# Polyketide cyclase (*Branchiibius*) minibinder

Target, polyketide cyclase from *Branchiibius*: MRRQVAVRGDAPLEVAWHRYVDLDAWPDWSPQIRGVLCDQRTLAPGLRGTVQGLLGVGVPFEVLSVDTAARQWVWRASLLGSAVEMTHLLRTDGDQTVATLIAEGPAIVVLPYLPLATVALGRLTRA

Starting design, a 64-residue minibinder: MSIDEKFLKILEDSGNSKLAEAFEKLYKNADDDDDDDVTAEISMSDEEIDELEDAVFEFFDELQ

Here is the predicted structure of the unmutated complex.
Amino acid sequence: MRRQVAVRGDAPLEVAWHRYVDLDAWPDWSPQIRGVLCDQRTLAPGLRGTVQGLLGVGVPFEVLSVDTAARQWVWRASLLGSAVEMTHLLRTDGDQTVATLIAEGPAIVVLPYLPLATVALGRLTRA
Amino acid sequence: MSIDEKFLKILEDSGNSKLAEAFEKLYKNADDDDDDDVTAEISMSDEEIDELEDAVFEFFDELQ
Repeated sequence: MRRQVAVRGDAPLEVAWHRYVDLDAWPDWSPQIRGVLCDQRTLAPGLRGTVQGLLGVGVPFEVLSVDTAARQWVWRASLLGSAVEMTHLLRTDGDQTVATLIAEGPAIVVLPYLPLATVALGRLTRA
Repeated sequence: MSIDEKFLKILEDSGNSKLAEAFEKLYKNADDDDDDDVTAEISMSDEEIDELEDAVFEFFDELQ
């Protein structure tokens, strides 16, 4: 299953991009994330770690690519024994930033993820 | 009731009809036959973000 959601907000693109790049910022815009267990704190290709979710749930992840010029990055997370691959893009549209997520994986993972991701993208792009 | 239908009901019952319509589109044809070009574009005020967050946490609480 593949689904795409785009969320508009008033944050400058550079601010939203930095929120992606700084793993210490992830709990600030993703309310389901309490922290990130990782040896590095800056988003980079090949980076592996664990997202510390609510109720002590750990979600292993791997960053597959980071393209700063294109404002795009791709990562994979493992949930319920299944992988979901997520592509993030940022673009400007007038005075707004549009954050797009493309989620690909089993429907049992993708469908419940979409609402959560939509909240996170709203907060990511909020001024 | 399926997992996706539960979330749509939470949005509708809380009066979030704009968000319910967007997610209904995303969830329509969630059967495994057509995964292409299903896109929603959403603009939310700060208040709407907080309301969606509340609905999402209610949804995940019901999954347990």

All structures and binding outcomes on this page come from computational prediction; none was measured in the lab.

## D34S + A40V + V56T

This variant of the starting design combined D34S in a loop, A40V in the binder's strand and V56T in helix 3, and it was predicted to strengthen binding. None of the three positions changed its own contacts. Residue 34 touched nothing steadily before or after, V40 kept the backbone hydrogen bonds to the target's Q4 and A6, and T56 still lay against the target's P115 and L116. The gains were elsewhere: binder L26 reached target V5, Y27 reached L114, and E41 added a salt bridge with R91. Which mutation brought them is unclear. All three were carried forward into the new parent.

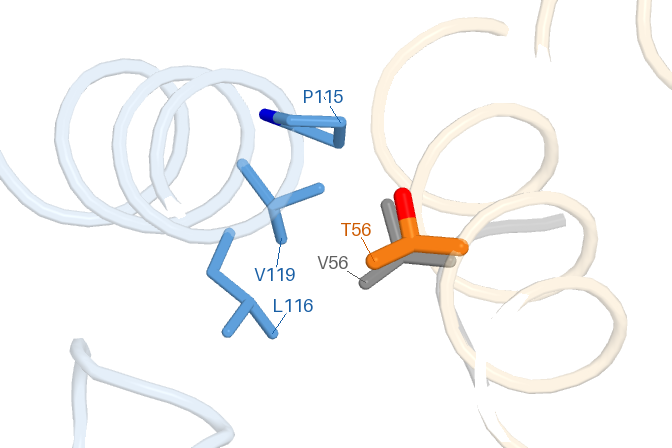
Close-up of V56T, with the old side chain in gray, the new one in orange and target residues P115, L116 and V119 in blue. Here and below, any dashes link polar atoms that lie close in one sampled model; the description keeps to bonds found in a majority of the models.

## V38W + D46Q + T56I

V38W changed the strand, while D46Q and T56I changed helix 3. Computed binding went down sharply, and the parent stayed. W38 made only glancing contact with the target's R2, R3 and Q4, little more than V38 had managed with Q4. Q46 stayed against target R126 and added hydrogen bonds to it and to the backbone of R8 and G122. I56 kept the contacts of T56. Binder residues Y27, E41 and F59 each lost a contact, with target L114, A6 and P112 respectively. One possible cost is the loss of D46's negative charge beside the positive R126, but the three mutations cannot be separated.

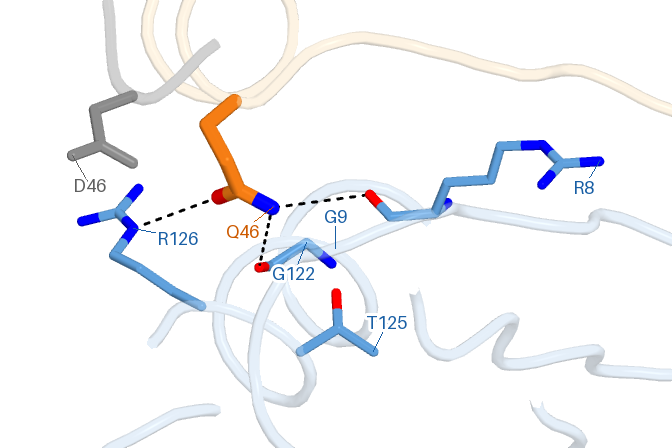
Close-up of D46Q, with target residues R8, G9, G122, T125 and R126.

## E41D + F59A

With E41D in the strand and F59A in helix 3, the variant was expected to be a weaker binder than the parent, by a clear margin. D41 kept the salt bridge with target R8 but lost the one with R91, along with the contact to A6. F59 had rested on target P112, and A59 touched nothing steadily. Both new side chains are shorter, which probably left less of the target covered. The parent was unchanged.

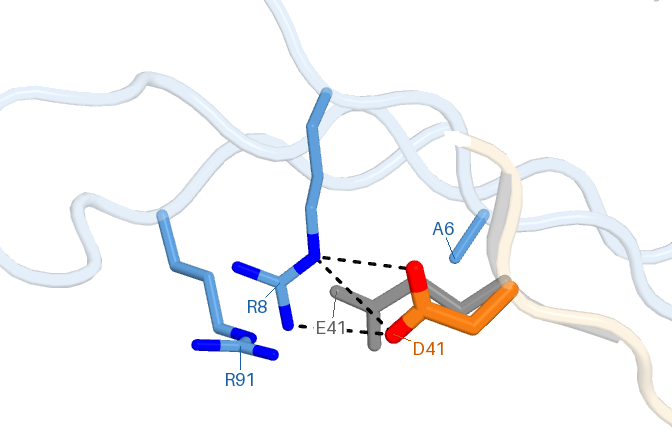
Close-up of E41D, with target residues A6, R8 and R91.

## F7H + V38I + L52I

This variant joined F7H in helix 1, V38I in the strand and L52I in helix 3. It was predicted to weaken binding by a large margin, so the parent stayed. H7 still sat on target P115, and I38 even gained contact with R3 and a backbone hydrogen bond with Q4. At position 52, however, leucine had packed against target T118 and V119, while isoleucine only grazed V119. That poorer fit may be part of the loss. Binder Y27 also lost its hydrogen bond to the backbone of target L111, a change the mutations do not directly explain.

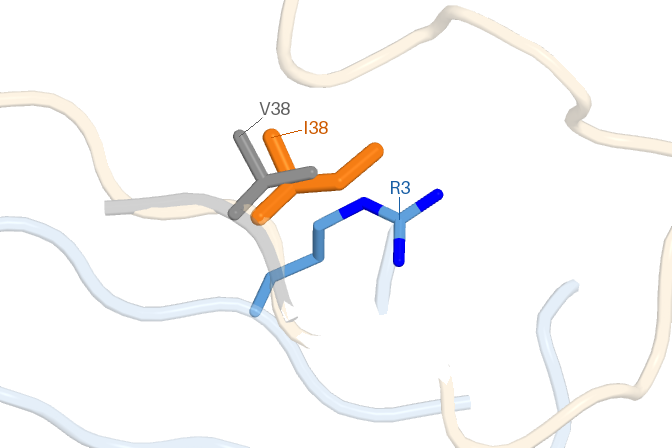
Close-up of V38I, with target residue R3.

## Y27L + D37W + E53S

Y27L fell at the end of helix 2, D37W in the strand and E53S in helix 3. Computed binding dropped far below the parent's, which was kept. L27 still covered target L111 and L114, but leucine has no hydroxyl, and the hydrogen bond to the backbone of L111 was gone. S53 replaced a salt bridge with target R123 by an uncharged hydrogen bond and lost contact with P31. W37 picked up R2, Q4 and I102 on the target, where D37 had touched nothing steadily. Those new contacts evidently did not make up for the rest.

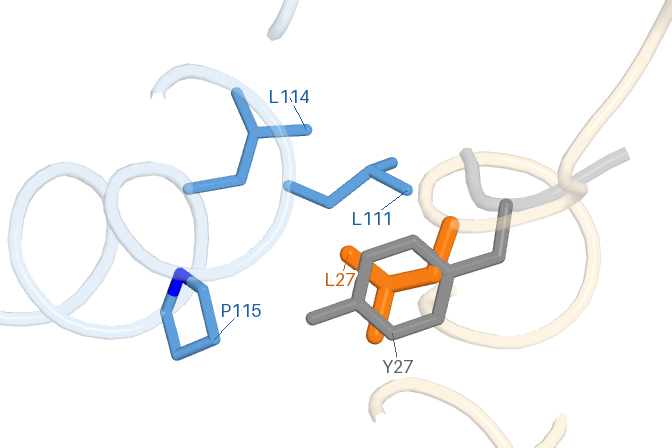
Close-up of Y27L, with target residues L111, L114 and P115.

## F23Y + D36N + F59Q

Here F23Y in helix 2 was combined with D36N in the strand and F59Q in helix 3. The variant was expected to be a much weaker binder, and the parent remained in place. F23 had packed against target L114, P115 and T118, whereas Y23 kept only P115. Q59 merely brushed P112 and P115, in place of the firm contact F59 made with P112. Residue 36 touched R2 and R3 lightly either way. A likely factor is that both helix mutations put polar groups where the target surface is largely greasy.

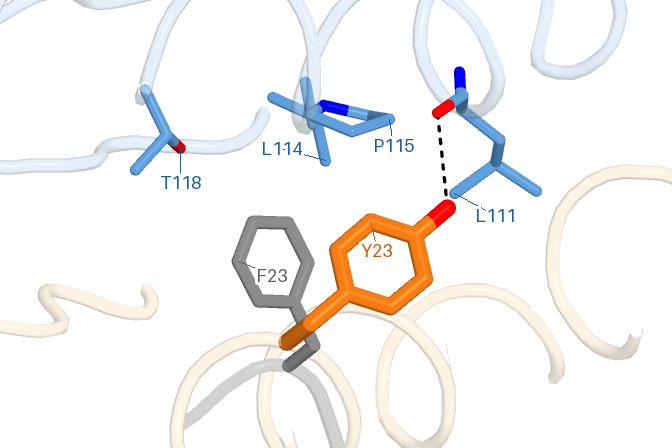
Close-up of F23Y, with target residues L111, L114, P115 and T118.

## T39S + S43T

T39S in the strand and S43T in the loop after it left computed binding about level with the parent. S39 kept T39's contact with target Q4 and added a hydrogen bond to it, while T43 touched R8 as lightly as S43 had. These are small exchanges between similar hydroxyl-bearing side chains, which fits the lack of change. Neither mutation was carried forward.

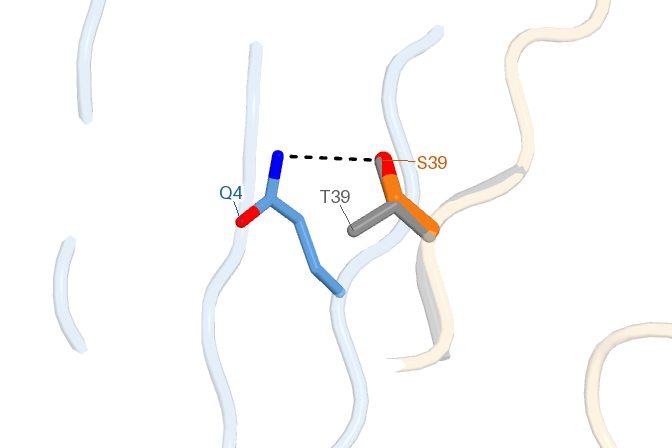
Close-up of T39S, with target residue Q4.

## T39S + V40A

T39S came back, this time with V40A, which restored the starting design's alanine in the strand. This variant was predicted to strengthen binding and became the new parent with both mutations. The contacts do not show why. S39 still packed against target Q4, A40 kept the backbone hydrogen bonds to Q4 and A6, and binder E41 actually lost its salt bridge with R91.

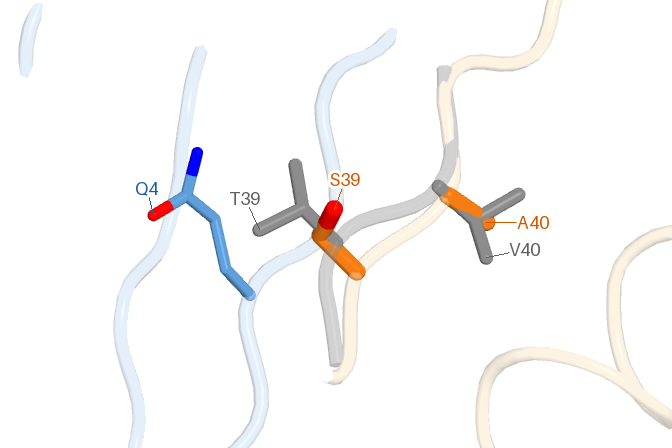
Close-up of V40A and T39S, with target residue Q4.

## F7L + A30Y + V38Q

The mutations were F7L in helix 1, A30Y in the loop after helix 2 and V38Q in the strand. Together they were predicted to weaken binding, so the parent stayed. On contacts alone this is hard to explain: L7 still met target P115, Q38 kept both the packing on R3 and the backbone hydrogen bonding with Q4, and Y30 gained M1 and L111. More contact did not mean a better prediction.

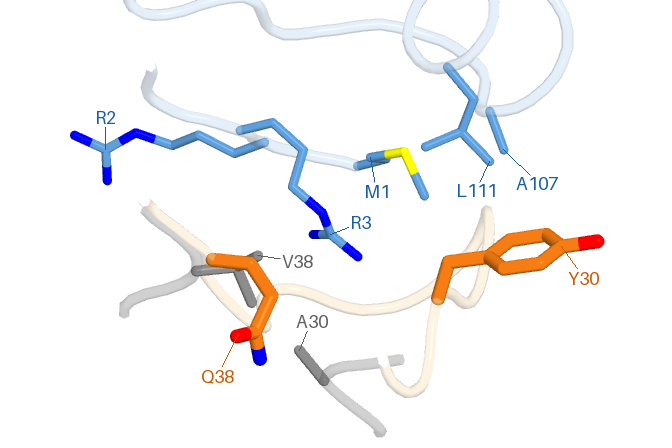
Close-up of V38Q and A30Y, with target residues M1, R2, R3, A107 and L111.

## F7D + S39N + E41L

F7D changed helix 1, while S39N and E41L changed the strand. Computed binding went down by a wide margin, leaving the parent as it was. The binder also shifted on the target, so the contacts cannot be compared one for one. D7 formed a salt bridge with target R3 and touched L111, but N39 and L41 made no steady contact. E41 had paired with target R8, and leucine carries no charge to do so, which probably contributed.

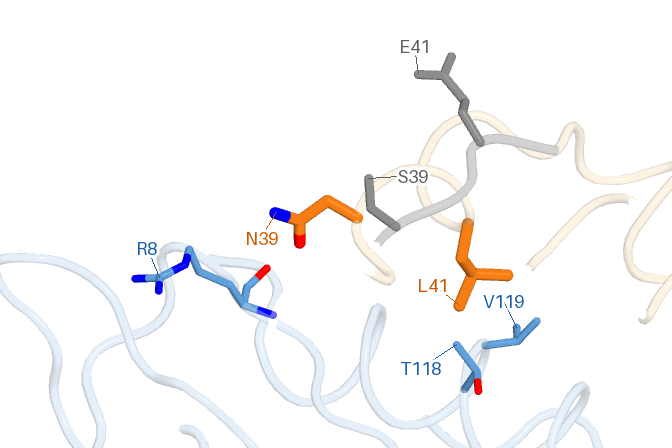
Close-up of E41L and S39N, with the old binder laid onto the new pose and target residues R8, T118 and V119.

## V38Y + A40W + D46E

Two large aromatics entered the strand, V38Y and A40W, alongside D46E in helix 3. The variant was expected to be a weaker binder, and the parent was retained. Y38 lost the backbone hydrogen bonding with target Q4 and only skimmed R3. W40 gained contact with V5 and kept its backbone bond to A6, but lost the one to Q4. E46 stayed against R126. The added bulk may have disturbed the pairing between the two strands.

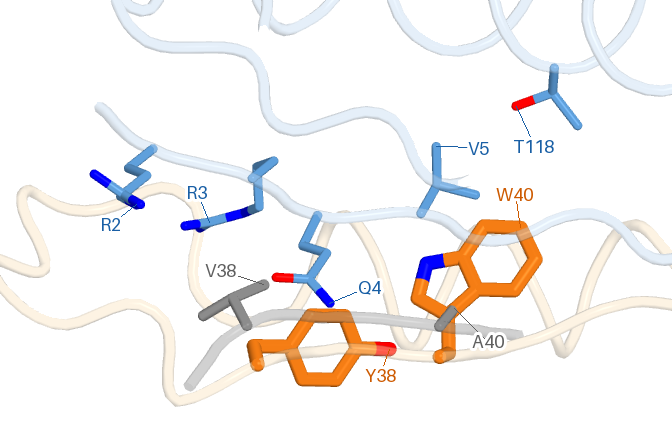
Close-up of A40W and V38Y, with target residues R2, R3, Q4, V5 and T118.

## L26W + K28D + V38Q

L26W sat in helix 2, K28D in the loop after it and V38Q in the strand. This combination was predicted to weaken binding severely, so the parent stood. W26 touched target V5 and L114, but the backbone hydrogen bonds that residues 26 and 28 had made to R3 both disappeared. Q38 again matched V38's contacts. Binder E41 regained R91 but now lay near target D93, which has the same charge. The lost bonds to R3 are a plausible part of the cost.

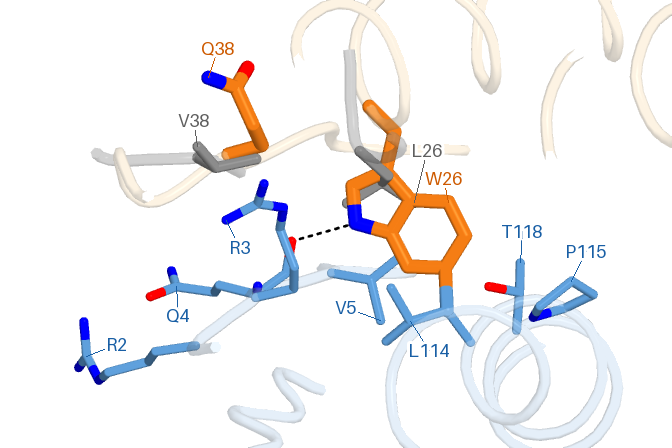
Close-up of L26W and V38Q, with target residues R2, R3, Q4, V5, L114, P115 and T118.

## E41N + E53H + F60D

E41N in the strand was joined by E53H and F60D in helix 3. Computed binding fell far below that of the parent, which was kept. N41 lost the salt bridge with target R8, and H53 lost the one with R123 while still touching P31 and V119. F60 had covered P112 and L116, and D60 touched nothing steadily. A charged side chain is a poor match for that greasy spot, though the three losses cannot be ranked.

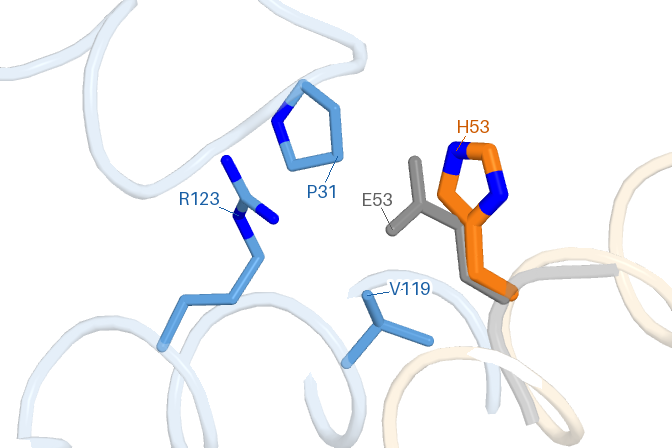
Close-up of E53H, with target residues P31, V119 and R123.

## F23T + Y27L

Both mutations, F23T and Y27L, fell in helix 2. The variant was expected to be a far weaker binder, and the model could not place it on the target with any confidence. There are therefore no new contacts to read. In the parent, F23 packed against target L114, P115 and T118, and Y27 held L111 and L114. Losing two aromatic rings from this patch may have removed much of the anchoring. The parent stayed.

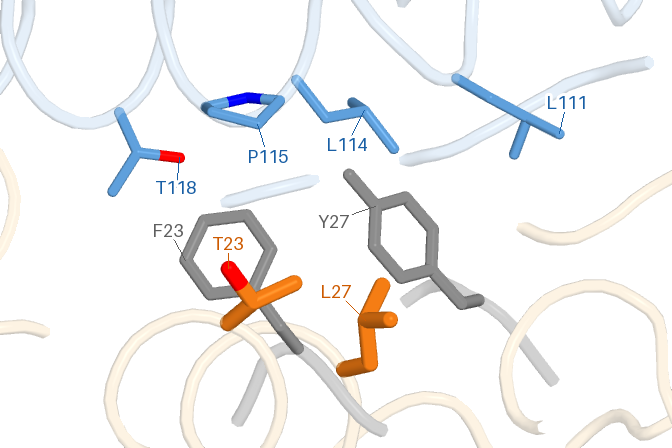
Close-up of Y27L and F23T, with the variant laid onto the earlier design's pose and target residues L111, L114, P115 and T118.

## K28L + V38A + F57Y

K28L lay in the loop after helix 2, V38A in the strand and F57Y in helix 3. The variant was predicted to strengthen binding, and all three mutations passed into the new parent. L28 kept the backbone hydrogen bond to target R3. A38 still packed on R3 and now shared backbone hydrogen bonds with both R2 and Q4, while neighboring D36 and D37 gained contacts with R3 and R2. Y57 gave up L54 and only grazed P31. The small alanine may have helped the strands pair, but it was not tested alone.

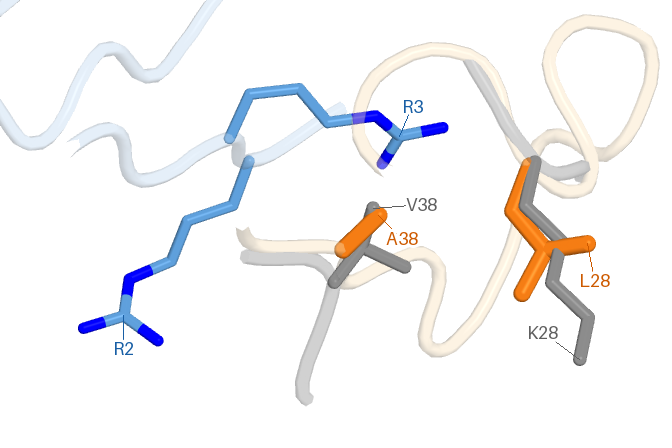
Close-up of V38A and K28L, with target residues R2 and R3.

## I3F + Y27F + Y57F

I3F in helix 1, Y27F in helix 2 and Y57F in helix 3 made up this variant. It was predicted to weaken binding, so the parent was kept. F3 held the same target residues as I3, L111 and P112. F57 regained P31 and L54. F27 kept L111 but lost L114 and the hydrogen bond to L111's backbone. Phenylalanine lacks tyrosine's hydroxyl, which accounts for the lost bond and possibly for some of the drop.

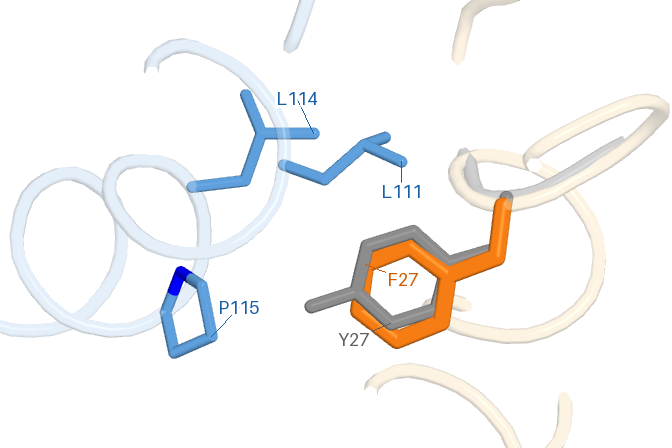
Close-up of Y27F, with target residues L111, L114 and P115.

## The overall best design

The best design was the K28L + V38A + F57Y variant. It differed from the start by D34S, T39S, K28L, V38A, V56T and F57Y, and was predicted to bind far more strongly.

Final design: MSIDEKFLKILEDSGNSKLAEAFEKLYLNADDDSDDDASAEISMSDEEIDELEDATYEFFDELQ

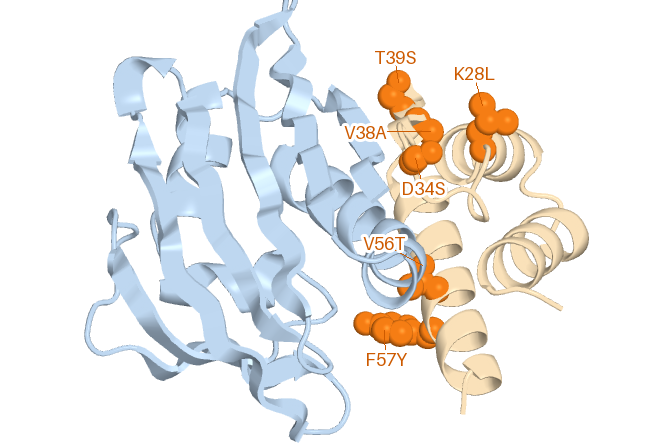
The whole final complex, with the target in pale blue, the binder in pale orange and the side chains that differ from the start as orange spheres.

## What this target wants from a binder

Every variant carried at least two mutations, so these lessons are what the predictions favor, not proven effects of single residues.

The target's greasy helical patch, L111 to T118, favors large nonpolar side chains. Binder F7, F23, F59 and F60 served it in the final design, and every variant that replaced one of them was predicted to be weaker. Y27 belongs here too, but its hydroxyl seems useful: both leucine and phenylalanine lost the hydrogen bond to L111's backbone, always in weaker variants. L52 covers T118 and V119 nearby, and its one replacement, isoleucine, fitted less well.

The target's arginines favor acidic partners. E41 paired with R8 and E53 with R123, and no variant that changed either was an improvement. Even aspartate at 41, which kept the R8 salt bridge, came in a weaker variant. D46 beside R126 is less certain, since glutamine and glutamate there were tested only with other mutations.

The target's edge strand, R2 to R8, favors a binder strand that pairs through its backbone. Small side chains suited positions 38 to 40: alanine at 38 and serine at 39 were in the best design, and position 40 did well with either alanine or valine. Tryptophan or tyrosine in this strand appeared only in weaker variants.

The things to avoid are polar or charged replacements in the greasy patch, loss of the acids facing R8 and R123, and bulk in the pairing strand. New contacts alone are a poor guide, because several variants gained some and were still predicted to bind less well.